# A nanobody against the strand surface of an IS5 family transposase

The surface covered by this nanobody lay on an IS5 family transposase from Enterobacteriaceae. It consisted mainly of strands, where leucines and valines sat beside polar and acidic residues, with an adjoining loop that carried a serine and a histidine.

Target sequence: TRGEIAHLVIDSTGLKVFGEGEWKVRKHGKERRRIWRKLHLAVDSNTHEVVCADLSLNNVTDSEAFPGLIRQTHRKIRAAAADGAYDTRLCHDELSRKKISALIPPRKGAGYWPGEYADRNRAVANQRLSGSNARWK

Starting nanobody: QVQLVESGGGLVRTGGSLRLSCAASGSISNAYLMKWYRQAPGLQREWIATILLSGLILYASSVEGRFTGSRENEETVYLYLNNLEPEDTAVYYCEVYDVLRNLRYWGQGTQVTVSS

Backbone model:
């Protein structure tokens, strides 16, 4: 994999990570030995390949995991899409620093941010006019 | 061992609809992606859709708006094929990608035939 990534999709989900012996014992509370984690993915939407993958503790937020996830690749990325959980200054700053266009819907009721967040604030204004985030996914 | 069973294929006329299903069983991690592909005779296999871990679905432009995927549960996904055309005739395959193990599993496919 060596070319520019035109459109990267960021996705995450919670999961239980099983140890080897947990499949043998399903009785009487053995589920308590499972470790809850989050799996974070970055997928090239044109090639449908997983470009980045990272496991985190369950208490790490999606936005907190994002910089480390995207840093796993050195390929140039034109745009990155993610859901509203990534609508944070941390994520937008990381994307701006890497010159990646942020395709992240603002959360409902999002306010404007002072500073150099013109594109994000335009998205907030558009959201207020339309009442929906559908176009950003 | 992971087993994948596709079903729901068949013969349908132009404009018709089908629902394909893919069921995964066996020893896989609980962190996997399910994807749909199709292959028409004499052509390369074509990616159709990916059902991401969150349930978000990516579609190939050739089928977007006509095909709809869904995840029933952690082991079963569907692909609804609507407004079918003869060029949609193909064997449709399900792939399970076990992200943590970096292993891919394929089903044997289900035939979809669209007649005029």
């Amino acid at each position: 994999t060596r070319g520019e990534i035109a459109h990267l999709v960021i996705d995450s989900t919670g999961l239980k990570v099983f140890g080897e012996g947990e499949w043998k014992v399903r009785k009487h509370g053995k589920e308590r030995r499972r470790i809850w984690r989050k799996l974070h993915l970055a997928v090239d939407s044109n090639t449908h390949e997983v470009v980045c993958a990272d496991l985190s503790l369950n208490n790490v937020t999606d936005s907190e995991a994002f910089p480390g996830l995207i840093r796993q690749t050195h390929r140039k990325i034109r745009a990155a899409a993610a859901d509203g959980a990534y609508d944070t200054r941390l994520c937008h700053d990381e994307l701006s620093r890497k010159k990646i266009s942020a395709l992240i819907p603002p959360r409902k009721g999002a306010g404007y941010w002072p500073g150099e967040y013109a594109d994000r604030n335009r998205a907030v204004a558009n959201q207020r006019l339309s009442g929906s985030n559908a176009r950003w996914k | 061992q992971v087993q994948l069973v596709e079903s729901g294929g068949g013969l349908v006329r132009t404009g018709g609809s089908l629902r394909l299903s893919c069921a995964a069983s066996g020893s896989i991690s609980n962190a996997y992606l399910m994807k749909w592909y199709r292959q028409a005779p004499g052509l390369q296999r074509e990616w159709i859709a990916t059902i991401l871990l969150s349930g978000l679905i990516l579609y190939a432009s050739s089928v977007e708006g006509r095909f709809t995927g869904s995840r029933e549960n952690e082991e079963t996904v569907y692909l609804y094929l609507n407004n079918l055309e003869p060029e949609d005739t193909a064997v449709y395959y399900c792939e399970v990608y076990d992200v943590l193990r970096n292993l891919r599993y394929w089903g044997q496919g289900t035939q979809v035939t669209v007649s005029s």

Every structure was modelled, and every verdict on binding was a prediction drawn from the modelled interface, not a measurement. Each variant was compared with the parent, meaning the best design up to that point. Numbering runs sequentially along each chain and follows no antibody scheme.

## CDR1 and CDR2 along the strands

The first substitution was A to G at position 31 in CDR1, where alanine had rested against target L15. Of parent and variant, the better predicted binder was the variant, and G31 was carried forward. Glycine only grazed target L15 and L39, so added packing did not explain the gain. Its greater backbone freedom may have let the loop settle more comfortably.

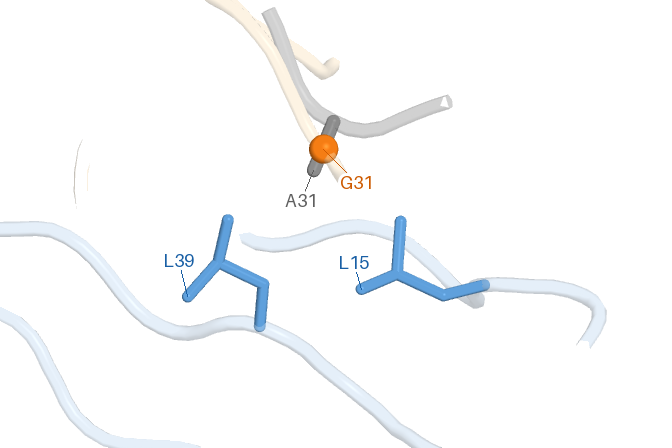
A to G at position 31, with the old side chain in gray, the new residue in orange, and target L15 and L39 in blue. The close-ups each come from a single predicted structure, whose polar contacts are dashed; the text counts only contacts that most of the models share.

In CDR2, L to F at position 53 replaced a leucine that packed against target T13, L39 and L41 and hydrogen-bonded through its backbone to D11. The substitution seemed to help predicted binding and was retained. Phenylalanine kept those interactions and added packing on target D11 and S12, while binder L52 lost its contact with D11. The broad ring probably covered this stretch of the strands more completely.

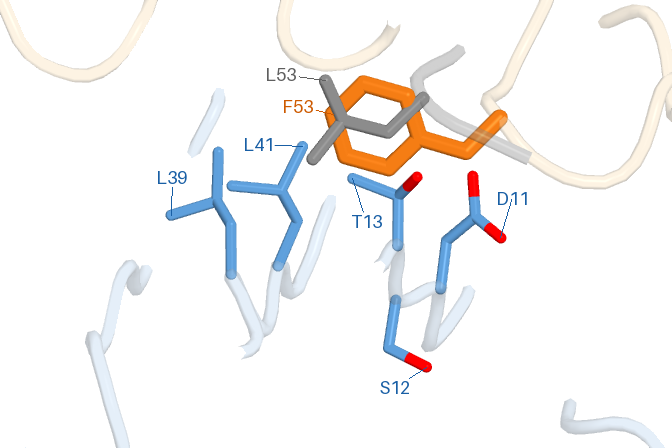
L to F at position 53, with target D11, S12, T13, L39 and L41.

L to I at position 58 altered a CDR2 residue lying against target S45. The variant was predicted to bind about equally well, and the parent stayed. Isoleucine touched target H48 as well as S45, but the extra contact brought no evident benefit.

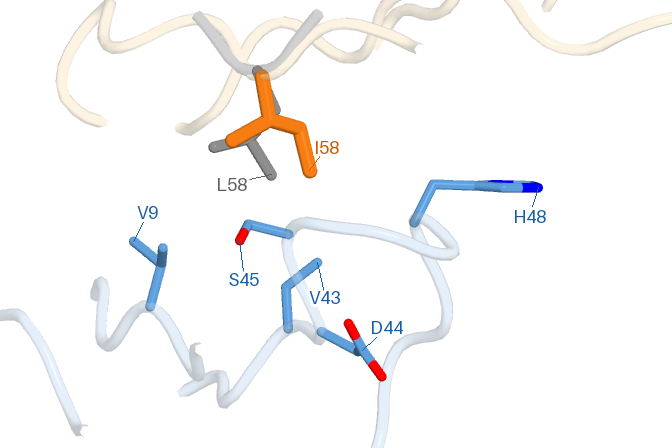
L to I at position 58, with target V43, S45 and H48.

N to D at position 30 changed a CDR1 asparagine that hydrogen-bonded to the backbone of target G14 and leaned on L15. The nanobody carrying it matched the parent in computed binding, and N30 was kept. Aspartate only skimmed G14 and L15. Its charged side chain cannot donate a hydrogen bond as the amide can, so the tie suggested that this bond contributed little on balance.

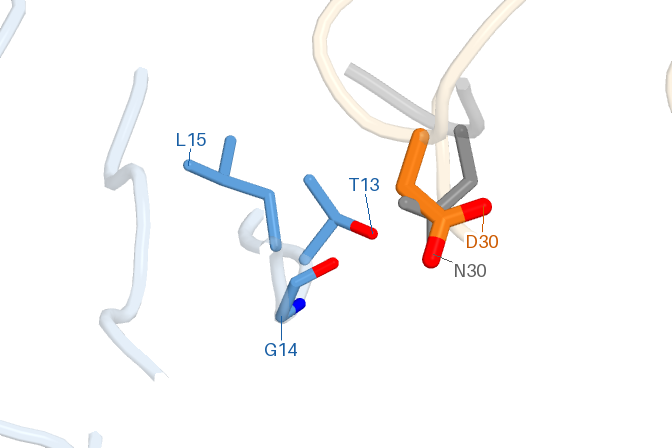
N to D at position 30, with target T13, G14 and L15.

L to R at position 56 replaced a CDR2 leucine that scarcely reached target V9. Between the two designs, the prediction favored the variant, which became the parent and now held G31, F53 and R56. Arginine packed against V9. Its long aliphatic stem may have reached the valine while leaving the charged tip exposed to water.

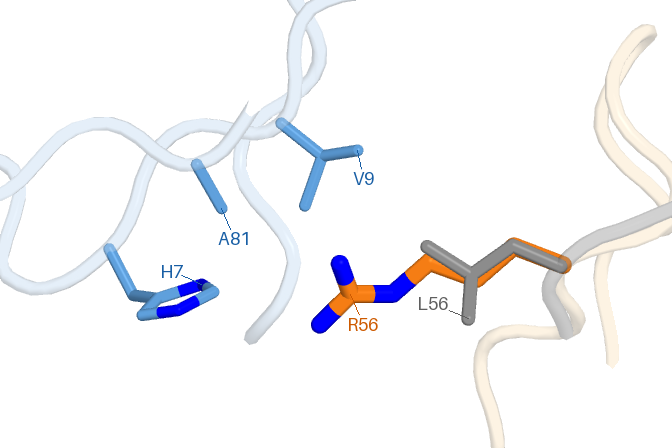
L to R at position 56, with target H7, V9 and A81.

## The target loop around H48

L to I at position 58 was tried again in this parent, where leucine contacted target V43 and S45. The exchange seemed not to matter for predicted binding and was not adopted. Isoleucine kept S45 and traded V43 for target H48, suggesting that either branching pattern suited the site at this size.

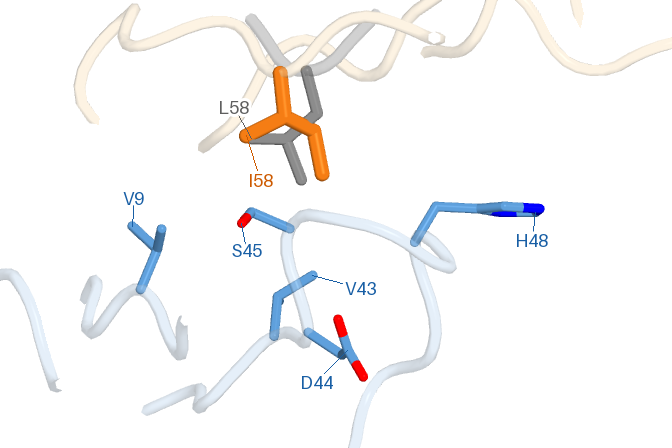
L to I at position 58, with target V9, V43, S45 and H48.

K to S at position 35 shortened a CDR1 side chain that hydrogen-bonded to target H48. The variant was expected to bind about as well as the parent, so K35 remained. Serine made no consistent contact with the target, but binder Y37 in the framework gained a hydrogen bond to H48, which may have compensated.

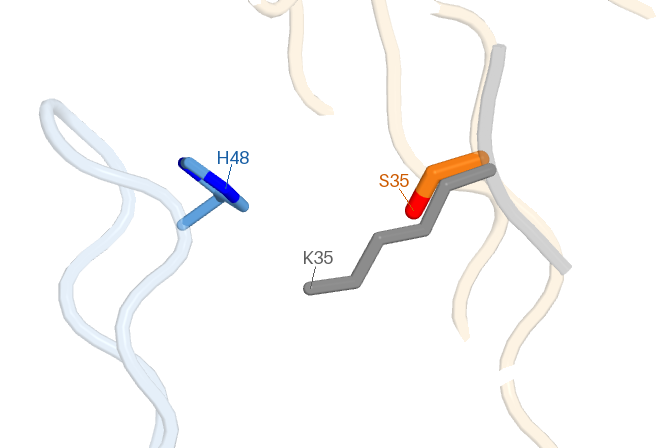
K to S at position 35, with target H48.

## The strand surface from D11 to L41

F to R at position 53 exchanged the residue that covered target D11, S12, T13, L39 and L41 and made a backbone hydrogen bond to D11. This nanobody fell far short of the parent in predicted binding. Arginine retained only the T13 contact. Binder N30 lost its hydrogen bonds to target T13 and G14, and binder K35 its bond to H48, although binder L52 and L58 gained contacts with D11 and V9, respectively. Despite the acidic D11 nearby, a flexible, charged chain seemed a poor substitute for a ring lying on leucines.

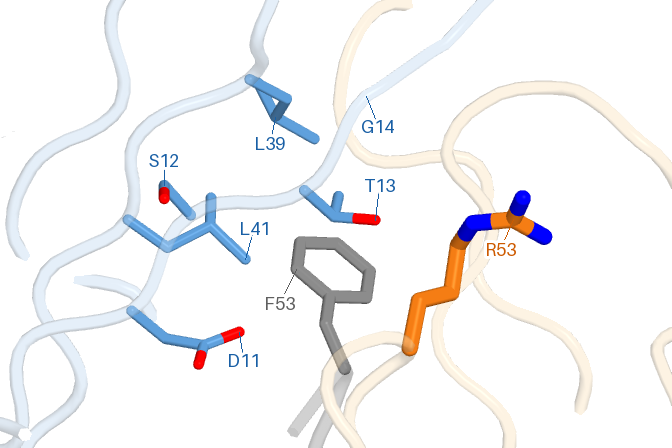
F to R at position 53, with target D11, S12, T13, L39 and L41.

L to I at position 33 moved the branch point of a CDR1 side chain resting on target L41. Of the pair, the parent was the better predicted binder. Isoleucine still touched L41, and binder L52 and V99 gained contacts with target D11 and L39, respectively, but the bond from binder K35 to target H48 disappeared. Branching closer to the backbone may have shifted the fit, though the contacts gave no clear explanation.

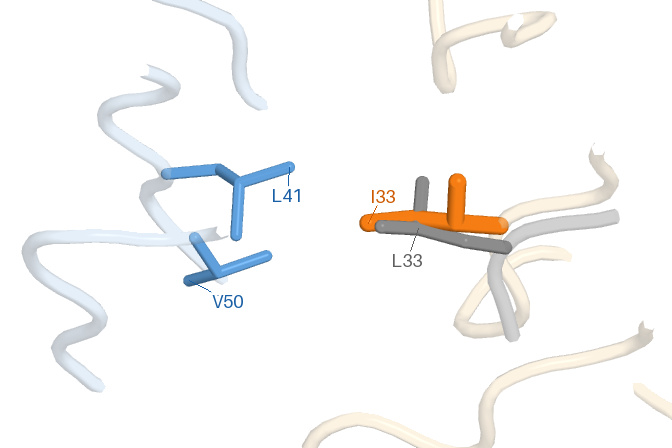
L to I at position 33, with target L41 and V50.

F to L at position 53 restored the starting residue in place of the ring spanning target D11 to T13, L39 and L41. The reversal appeared to hurt computed binding, and F53 stayed. Leucine now packed only on T13 and lacked the backbone bond to D11. Binder L52 and R56 left target V9, and binder K35 lost its bond to H48, while binder L52 and V99 picked up D11 and L39. The ring thus probably helped seat the surrounding loop as well as covering its own patch.

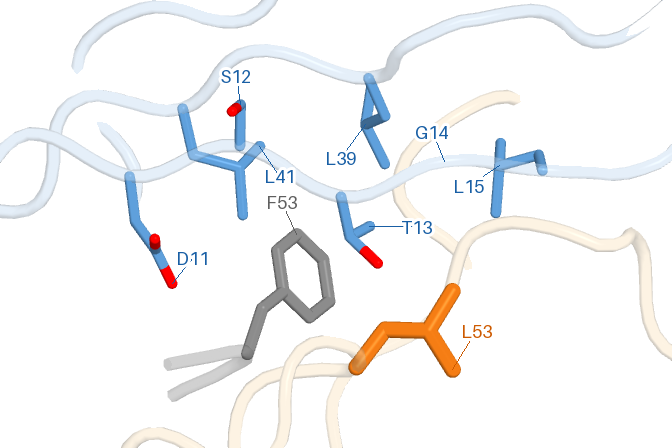
F to L at position 53, with target D11, S12, T13, L39 and L41.

## The nonpolar patches beneath CDR2 and CDR3

L to Y at position 52 enlarged a CDR2 residue packed against target V9. The variant was predicted to bind less well and was set aside. Tyrosine reached target V9, D11 and V43, and binder V99 gained target L39, but hydrogen bonds from binder N30 to T13 and binder K35 to H48 were lost. The ring may have won its local contacts by displacing other parts of the nanobody.

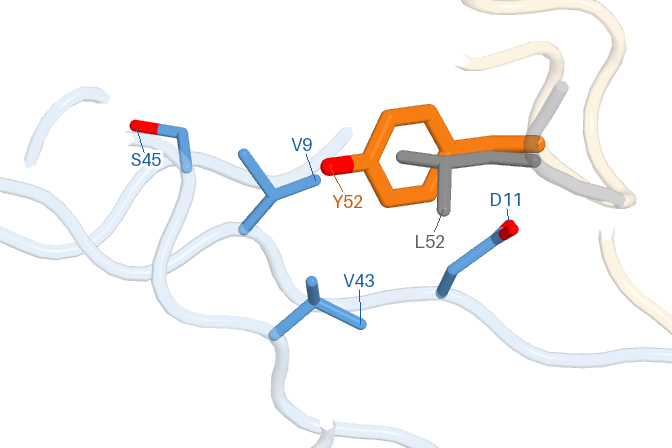
L to Y at position 52, with target V9, D11 and V43.

In CDR3, V to Y at position 99 replaced a valine that sat on target L41. The resulting nanobody underperformed the parent in modelled binding. Tyrosine lay against target L39 and A53 instead, which suggested that the compact valine fitted against L41 in a way the longer side chain could not.

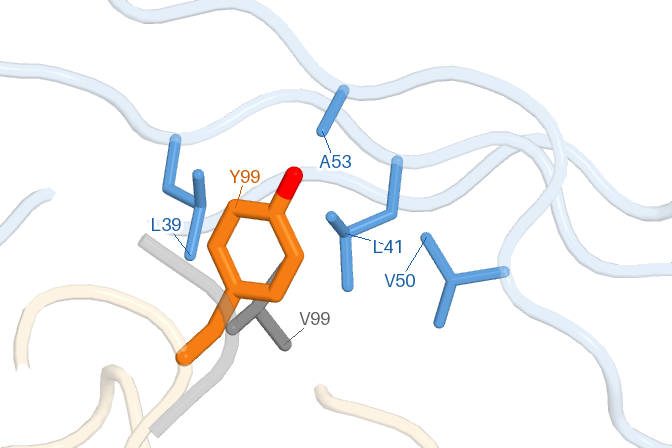
V to Y at position 99, with target L39, L41, V50 and A53.

L to W at position 58 put an indole where leucine had met target V43 and S45. Of the two designs, the parent was by far the better predicted binder. Tryptophan kept both partners and binder L52 gained target D11, but binder N30 and K35 lost their hydrogen bonds to the target. Since isoleucine had been tolerated, excess bulk was the likely cause.

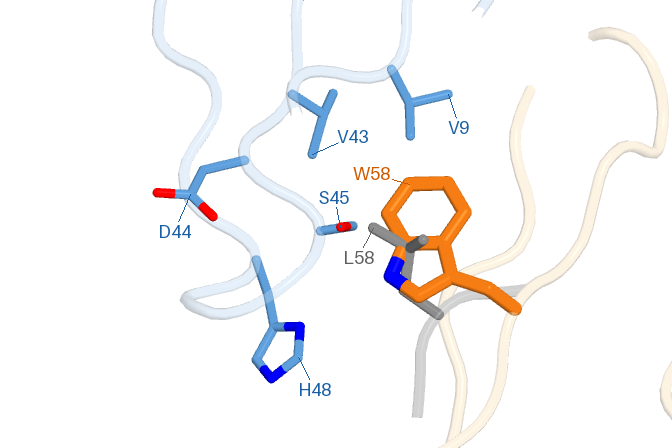
L to W at position 58, with target V43, S45 and H48.

L to N at position 52 placed a polar amide where leucine had touched target V9. This seemed to harm predicted binding severely. The variant could not be placed reliably on the target, so its contacts were unknown. Together with the tyrosine result, the outcome suggested a need for a nonpolar side chain of moderate size.

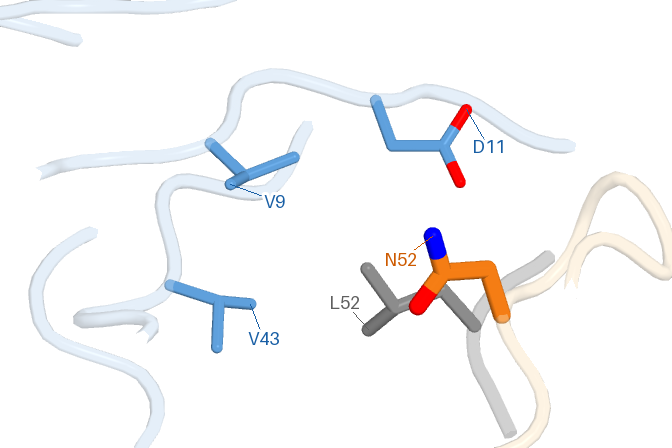
L to N at position 52, with target V9, D11 and V43.

R to Y at position 56 exchanged the arginine lying on target V9 for an aromatic residue. The variant was expected to bind more weakly, and the parent stood. Tyrosine also packed on V9, so that contact alone did not explain the difference. Arginine's flexible reach or its charge may have distinguished it from both tyrosine and leucine.

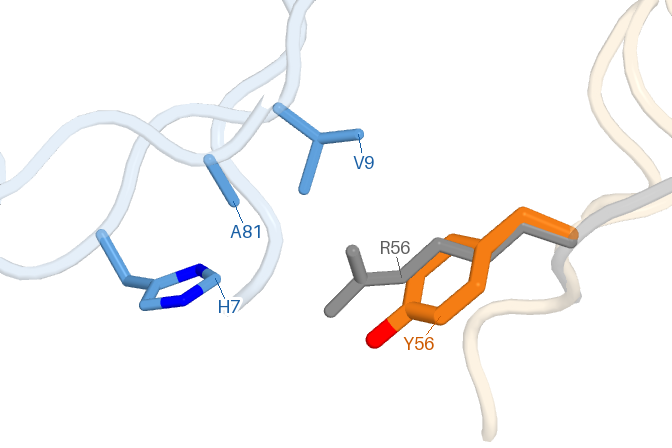
R to Y at position 56, with target H7, V9 and A81.

## The interface as a whole

The best design carried A to G at position 31, L to F at position 53 and L to R at position 56. It was predicted to bind far better than the starting nanobody, with moderate confidence in the modelled interface.

Final nanobody: QVQLVESGGGLVRTGGSLRLSCAASGSISNGYLMKWYRQAPGLQREWIATILFSGRILYASSVEGRFTGSRENEETVYLYLNNLEPEDTAVYYCEVYDVLRNLRYWGQGTQVTVSS

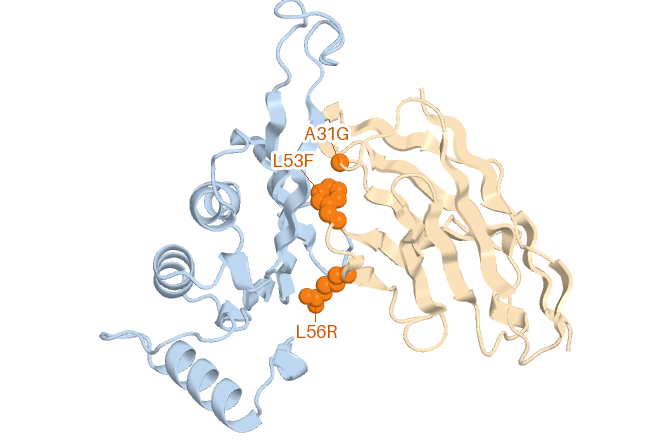
The final complex, with the target in pale blue, the binder in pale orange, and side chains that differ from the start as orange spheres.

The predictions favored an interface built around the binder's CDR2, with phenylalanine at 53 spanning target D11 to T13, L39 and L41, and the backbones of binder positions 53 and 54 bonded to D11. Around this center they favored leucine at 52 and arginine at 56 against target V9, leucine at 33 and valine at 99 against target L41, and glycine at 31. Position 58 accepted leucine or isoleucine, and the hydrogen-bonding side chains at 30 and 35 each tolerated the one replacement tried.

The predictions argued against giving up the ring at 53, placing a polar amide at 52, or moving the branch point at 33. They also disfavored the aromatic residues tried at 52, 56, 58 and 99, even where the ring touched more of the target.